Designing a minibinder against a SnoaL-like protein

The target is a SnoaL-like domain-containing protein from Alphaproteobacteria. Its binding site combines strands and helices rich in aromatic residues with neighbouring loops.

Target sequence: MNTEDESAINRVVNLYGFAVDTQGWELFDQIFTEDVDADYSETSHWRDLATLKSDFAGYHDPFDGTQHTMMNHLVHVDSDKANALTYATWRLIRRGLAGGDFWEGTGWYDDVLVRTAKGWRISSRVCRIIWWGGNPLVNETVPGVKFQLPVNALREERLAGRVRYFDAISQ

The binder has 71 residues, with two helices and a C-terminal tail.

Starting sequence: MKYNYEELTPEQKQEVYRIAMKEAMAVAKEHKRLMAEAKASMGREEVEALYERQKEAMRQKWKGHTYTPPF

Backbone model:
């Protein structure tokens, strides 16, 4: 039983949401490894923390408000490695847009964590959207770049073996 | 820049998109600076017109490329 480790990992995952919502990108040093692999899609895939911070800052800069709700936390600890599965809701506000100010989506984070000398850190993340509503233009915060909002079914991704948390608890 | 996107490796495709995002963010940063410096509606209109041209140039340069937002 690794109750202290599970609590610490949940703190890291929850801190991510507040780090983004406060645009406190320096907090990512407490959340991710330097060589984090963050897979959001074929074209949105970061392989180091510095690039991840830069792109996240640029994308989020124009928002009038955001709210990341991290929930349904599941954690499986195996020595100095862990898997976490987290639902999230992303609420994004940009005032003055044609079609409305508000966009909302939900999805999951499928995280691999490692124990470091400074505590637990996310070393690998898969993020996938389940559904969204509102004005999709809210997401177009970067000039001339079109964002895709592909949706996924958690059931189908698990059946395909693409949700690593479920593999970790099946050993 | 000349390339056949279909022949790029997944890693090369990611690098092309990272370059596109970096260029677009630089354009957005300069726009924000120019808007903060504008003092008259005509000056603001000129800054907005420039931004629209830059957005269209970016759309043409990166036509067919898209991103998933970094949630």
């Amino acid at each position: 039983m690794n109750t202290e480790d599970e609590s610490a990992i949940n703190r890291v995952v929850n801190l991510y949401g507040f780090a983004v919502d406060t645009q406190g990108w320096e907090l990512f040093d407490q959340i991710f490894t330097e060589d984090v692999d963050a897979d959001y899609s074929e074209t949105s895939h970061w392989r180091d923390l510095a690039t991840l911070k830069s792109d996240f800052a640029g994308y989020h800069d124009p928002f009038d408000g955001t709210q990341h709700t991290m929930m349904n936390h599941l954690v499986h600890v195996d020595s100095d490695k862990a898997n976490a599965l987290t639902y999230a809701t992303w609420r994004l506000i940009r005032r003055g847009l044609a079609g409305g100010d508000f966009w909302e989506g939900t999805g999951w984070y499928d995280d691999v964590l490692v124990r470091t000398a400074k505590g637990w850190r996310i070393s690998s993340r898969v993020c996938r959207i389940i559904w969204w509503g509102g004005n999709p233009l809210v997401n177009e915060t970067v000039p001339g770049v079109k964002f895709q909002l592909p949706v996924n079914a958690l059931r189908e991704e698990r059946l395909a073996g693409r949700v690593r948390y479920f593999d970790a608890i099946s050993q | 820049m000349k390339y056949n996107y279909e022949e790029l490796t997944p890693e090369q495709k990611q690098e092309v998109y990272r370059i596109a995002m970096k260029e677009a963010m630089a354009v957005a940063k300069e726009h924000k600076r120019l808007m903060a410096e504008a003092k008259a509606s005509m000056g603001r209109e000129e800054v907005e017109a420039l931004y629209e041209r830059q957005k269209e140039a970016m759309r043409q340069k990166w036509k067919g490329h898209t991103y998933t937002p970094p949630f």

Every structure and every effect on binding here is computed, not measured. Each mutant is built on and compared with the baseline, the best design so far.

1. Binder L50, in helix 2, has no lasting contact with the target. What does L50K do to complex formation? Prediction: It leaves it about the same. Lysine also makes no steady contact, which probably explains why the charge is tolerated. The baseline stays.

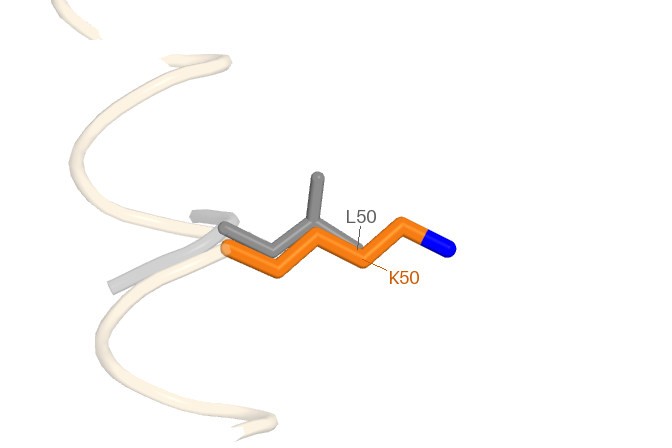
L50K, with the old side chain gray and the new one orange; target residues, blue in close-ups, are too distant to appear here. Here and below, any dashes link polar atoms that lie close in one sampled model; only those that persist from model to model count as bonds in the text.

2. Binder Y5 grazes target T43, Q14 in helix 1 contacts H45 and R47, and the terminal F71 lies against W90, W103 and I129. How would binding shift with Y5S, Q14Y and F71I? Prediction: It would likely weaken. The mutant cannot be placed reliably on the target, so no single change can be blamed.

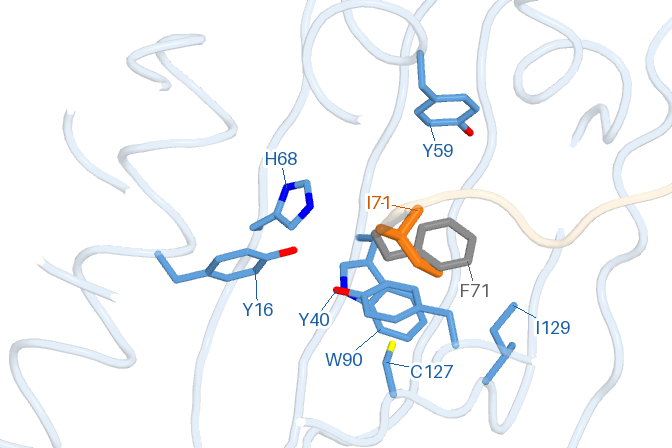
F71I, with target residues including Y16, W90 and I129.

3. In helix 1, Q14 contacts target H45 and R47, while M25 rests on D55 and G58. Is Q14H with M25N an improvement or a regression? Prediction: Neither; it performs on par. H14 hydrogen-bonds to target H45, W46 and D55, and N25 to the G58 backbone, but the helix loses packing against P143 and V145. Gains and losses may cancel, and neither change is kept.

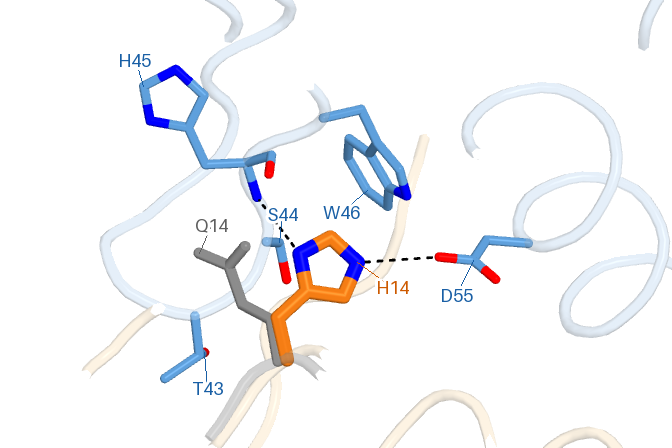
Q14H, with the old binder laid onto the new pose, near target H45, W46 and D55.

4. Binder A28, in helix 1, sits against target P143. How should A28P rank against the baseline? Prediction: Below it. No dependable bound arrangement emerges. Proline lacks the backbone amide hydrogen that a helix needs, so it may distort this one.

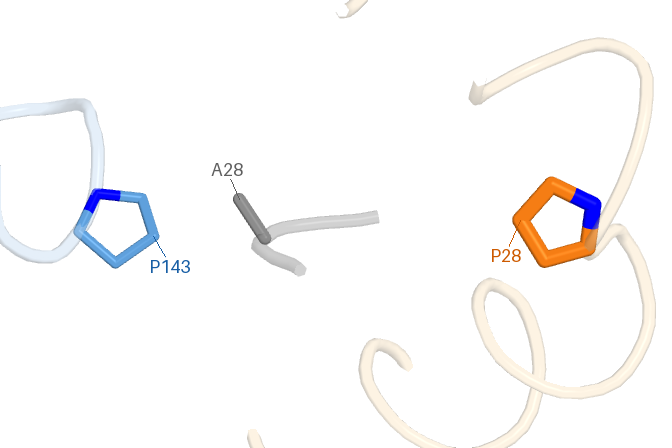
A28P, laid onto the earlier pose, beside target P143.

5. Binder M25 touches target D55 and G58, W62 in helix 2 has no steady partner, and Y67 in the tail lies on V145 and F147. How does a mutant with M25L, W62Y and Y67H fare? Prediction: It fares far better. L25 meets target G58, D61 and P62, and Y62 reaches G144 and V145. H67 touches target Y59 and keeps the backbone hydrogen bonds to K146 and Q148. The smaller rings may fit better around this target loop, though the credit cannot be divided. All three changes enter the baseline.

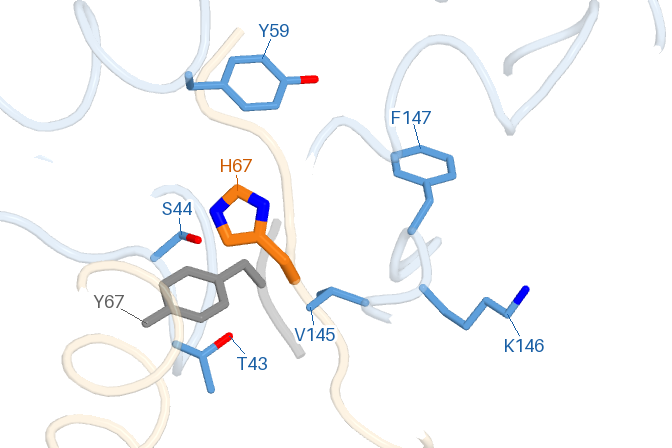
Y67H, with target residues including Y59, V145, K146 and F147.

6. Binder R18, in helix 1, forms a salt bridge with target D55. What does R18Y do to complex formation? Prediction: It is strongly disfavoured. The binder finds no convincing position, plausibly because neutral tyrosine cannot replace the charge pairing. R18 stays.

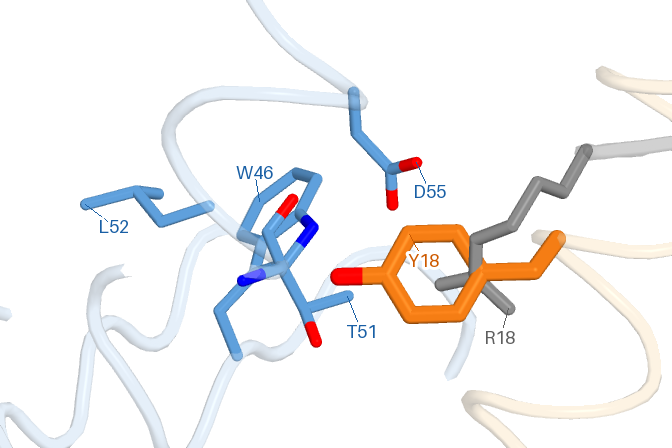
R18Y, laid onto the earlier pose, near target W46, T51, L52 and D55.

7. In the tail, T68 hydrogen-bonds to target S41 and, through its backbone, to S44. How would binding shift with T68S? Prediction: It would probably strengthen. The S68 backbone bonds to target S41, T43 and S44, while its hydroxyl reaches the Q148 backbone. Shedding a methyl group seems to let the tail settle between these two stretches. This becomes the baseline.

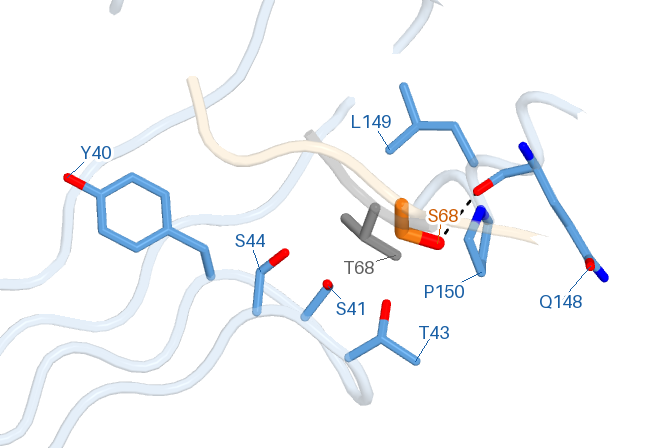
T68S, with target residues including S41, T43, S44 and Q148.

8. Binder A24 in helix 1 touches target V142, M58 in helix 2 touches P143, and K63 just beyond brushes G144. Are A24S, M58E and K63R together an improvement or a regression? Prediction: A large regression. The binder shifts, and none of the new residues holds a contact. Polar groups probably suit this nonpolar patch poorly, although no change is tested alone.

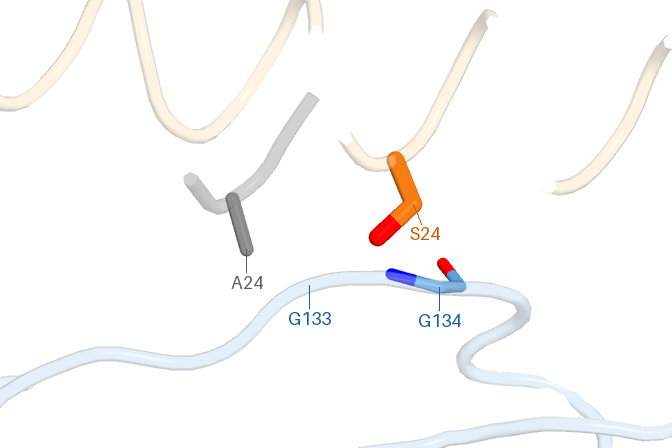
A24S, with the old binder laid onto the new pose, near target G133 and G134.

9. Binder A38, between the helices, has no regular partner, and K63 only skims target G144. Where should A38G with K63A rank? Prediction: Above the baseline. G38 still has no partner and A63 still skims G144, so the contacts do not explain the gain. Both changes are carried forward.

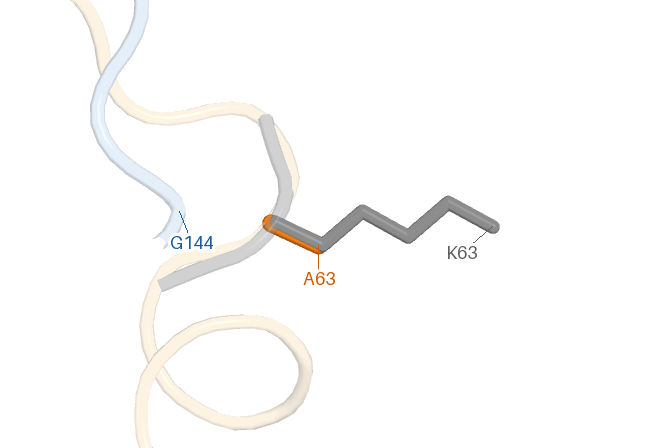
K63A beside target G144.

10. Binder F71 nestles among target W90, L92, W103, I129, N139 and L149. How does F71I fare alone? Prediction: About equally. Isoleucine retains target W90, W103 and I129, suggesting that this pocket does not require an aromatic ring. It also hints that Y5S or Q14Y hurt mutant 2, though the baseline differed. F71 stays.

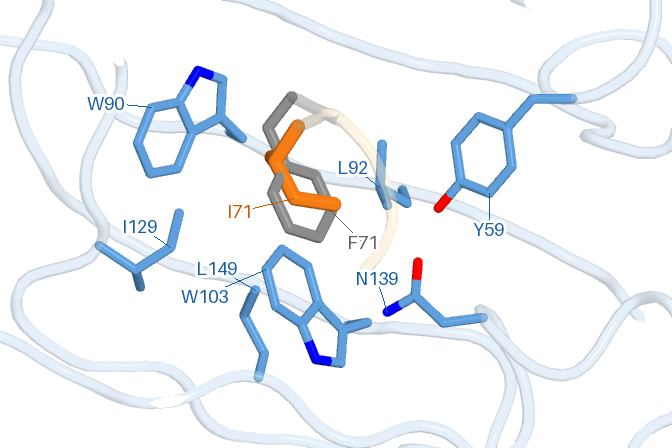
F71I, with target residues including W90, W103 and I129.

11. Binder Q60 in helix 2 makes no lasting contact, and T66 in the tail hydrogen-bonds to target Q148. What do Q60E and T66Y do to complex formation? Prediction: They leave it essentially unaffected. E60 remains unengaged, while Y66 still touches target Q148 but bonds to E42, perhaps an even trade. Neither is kept.

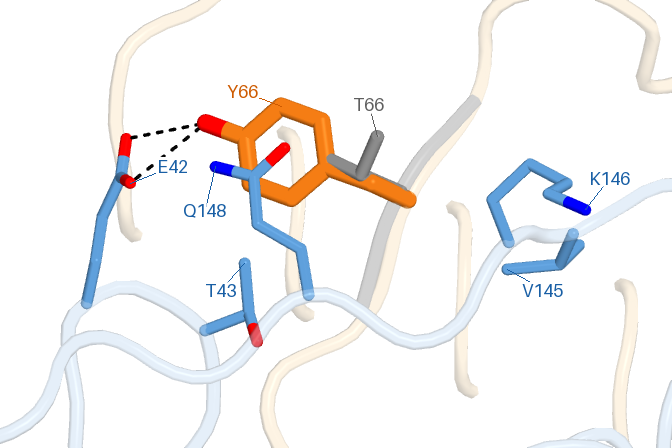
T66Y, with target residues including E42, T43 and Q148.

12. In helix 1, A20 grazes target V142 and L25 touches G58 and D61; in the tail, S68 bonds to S41, T43, S44 and Q148. How would binding shift with A20S, L25I and S68V? Prediction: It would likely weaken greatly. S20 makes only glancing contact, I25 loses target D61, and V68 keeps only its hydrogen bond to S44. Since serine also beats threonine at 68, branching there is a reasonable suspect, but the other changes may contribute.

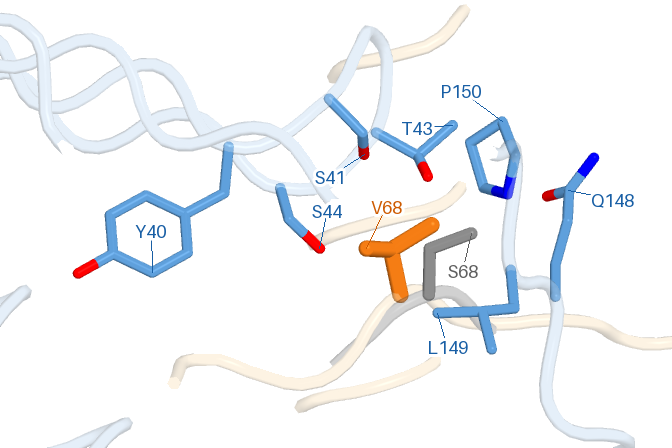
S68V, with target residues including S41, S44, Q148 and P150.

13. Binder Q14 lies along target T43, S44 and H45, and Y62 covers G144 and V145. Is Q14R with Y62W an improvement or a regression? Prediction: A regression. R14 loses packing against target S44 and H45, and binder E11 loses its salt bridge to R47. W62 keeps the same partners as tyrosine. Either change could be responsible.

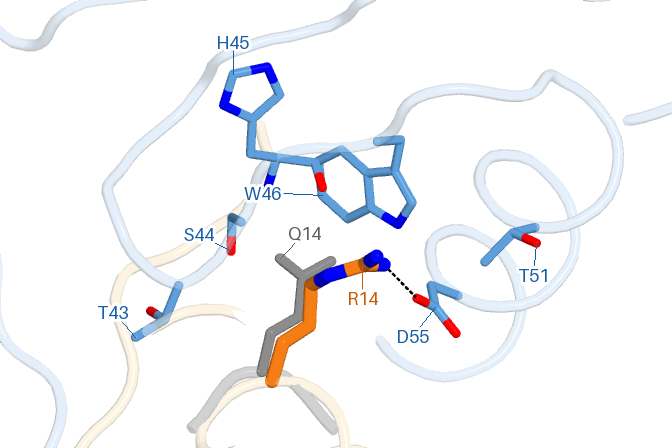
Q14R, with target residues including T43, S44 and H45.

14. Binder P10, early in helix 1, touches target E42, and F71 fills the hydrophobic pocket. How should P10N with F71L rank? Prediction: Level with the baseline. N10 still touches target E42, and L71 retains W90 and W103, so another nonpolar side chain appears adequate. The baseline stays.

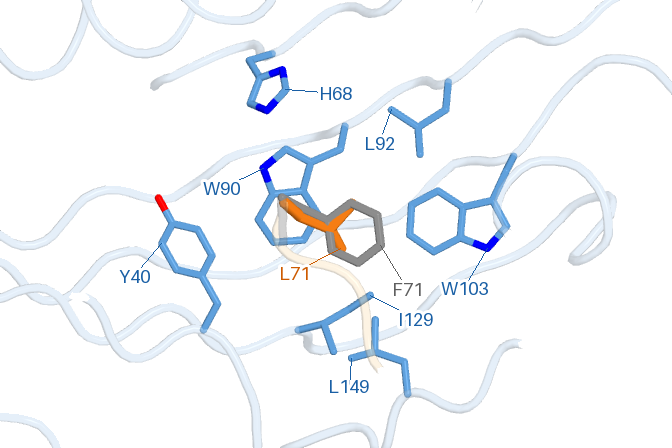
F71L, with target residues including W90, L92 and W103.

15. Binder Q14 contacts target T43 and S44 and bonds to the H45 backbone. How does Q14R fare by itself? Prediction: About equally. R14 keeps the packing and bonds to the target E42 backbone instead, while binder E11 again loses its salt bridge. This points to Y62W, alone or in combination, as the cost in mutant 13. Q14 stays.

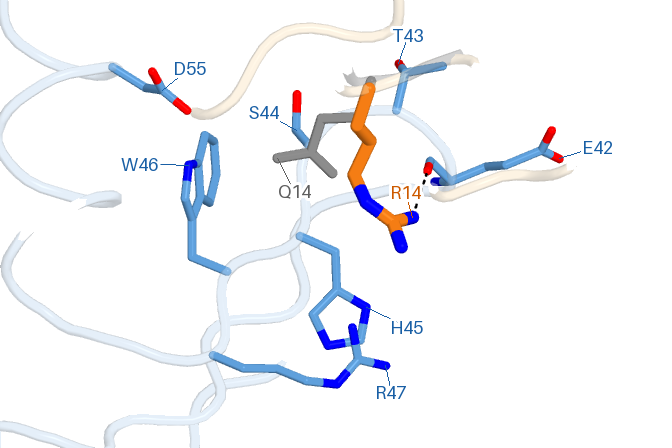
Q14R, with target residues including E42, H45 and R47.

16. Binder P10 touches target E42, H65 in the tail contacts V145 and K146, and F71 occupies the pocket. What do P10G, H65A and F71H do to complex formation? Prediction: It is disfavoured. G10 hardly reaches the target, while A65 preserves the old contacts. H71 bonds to target N139 but loses L92, I129 and L149. A polar ring in a hydrophobic pocket may be costly, as may glycine in a helix.

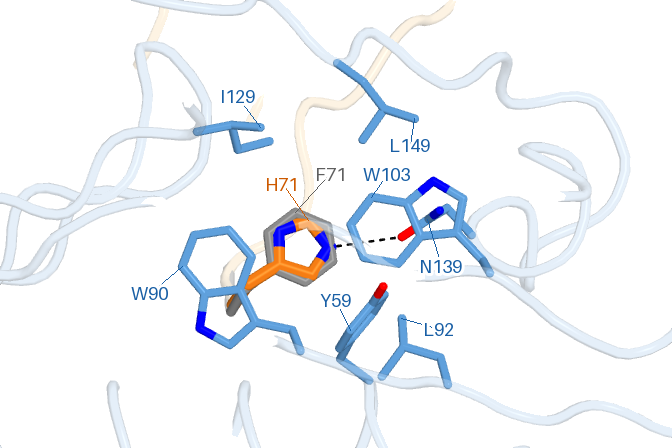
F71H, with target residues including W90, W103 and N139.

17. Binder E11 in helix 1 pairs with target R47; in helix 2, M58 and R59 lean on P143, with R59 also reaching G144. How would binding shift with E11W, M58Y and R59V? Prediction: It would likely weaken sharply. No trustworthy complex emerges. Mutant 15 loses the salt bridge harmlessly, so disturbed loop packing or tryptophan's bulk seems the likelier cause.

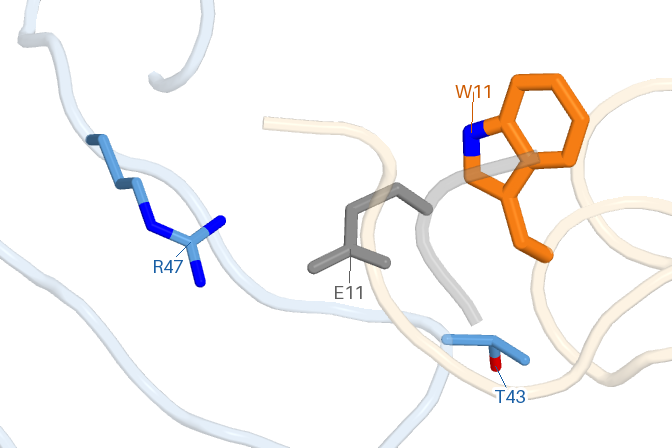
E11W, laid onto the earlier pose, near target T43 and R47.

The best design is mutant 9, which carries M25L, A38G, W62Y, K63A, Y67H and T68S. It is predicted to bind far better than the start, with a confidently modelled interface.

Final sequence: MKYNYEELTPEQKQEVYRIAMKEALAVAKEHKRLMAEGKASMGREEVEALYERQKEAMRQKYAGHTHSPPF

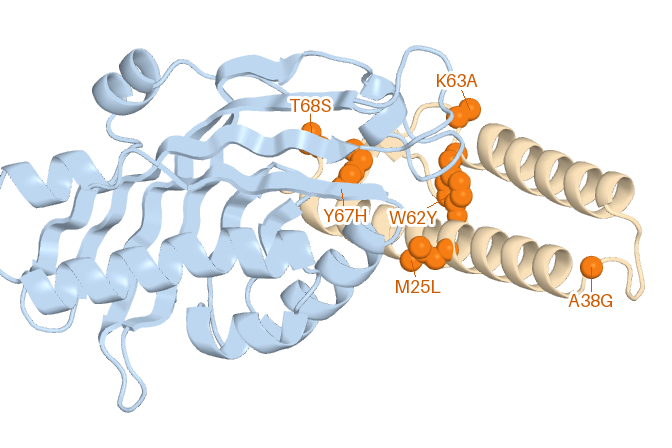
The final complex, with the target pale blue, the binder pale orange and side chains that differ from the start as orange spheres.

What, then, does this target want? The predictions favour a tail whose backbone at 65 and 67 pairs with target K146 and Q148, followed by a small, unbranched serine at 68. Binder P69 and P70 lie against aromatic residues, and position 71 takes a hydrophobic side chain, whether phenylalanine, isoleucine or leucine, beside target W90 and W103.

On the helices, the predictions favour arginine at 18 opposite target D55, and close packing against target V142 to V145 from binder Y17, M21, A24, M58, R59 and Y62. L25, Y62 and H67 are supported as a group, while binder positions 14 and 50 allow some variation. Avoid proline at 28 and tyrosine at 18. Less certainly, because they come with other changes, avoid valine at 68, tryptophan at 62, and polar replacements at 24, 58 and 71.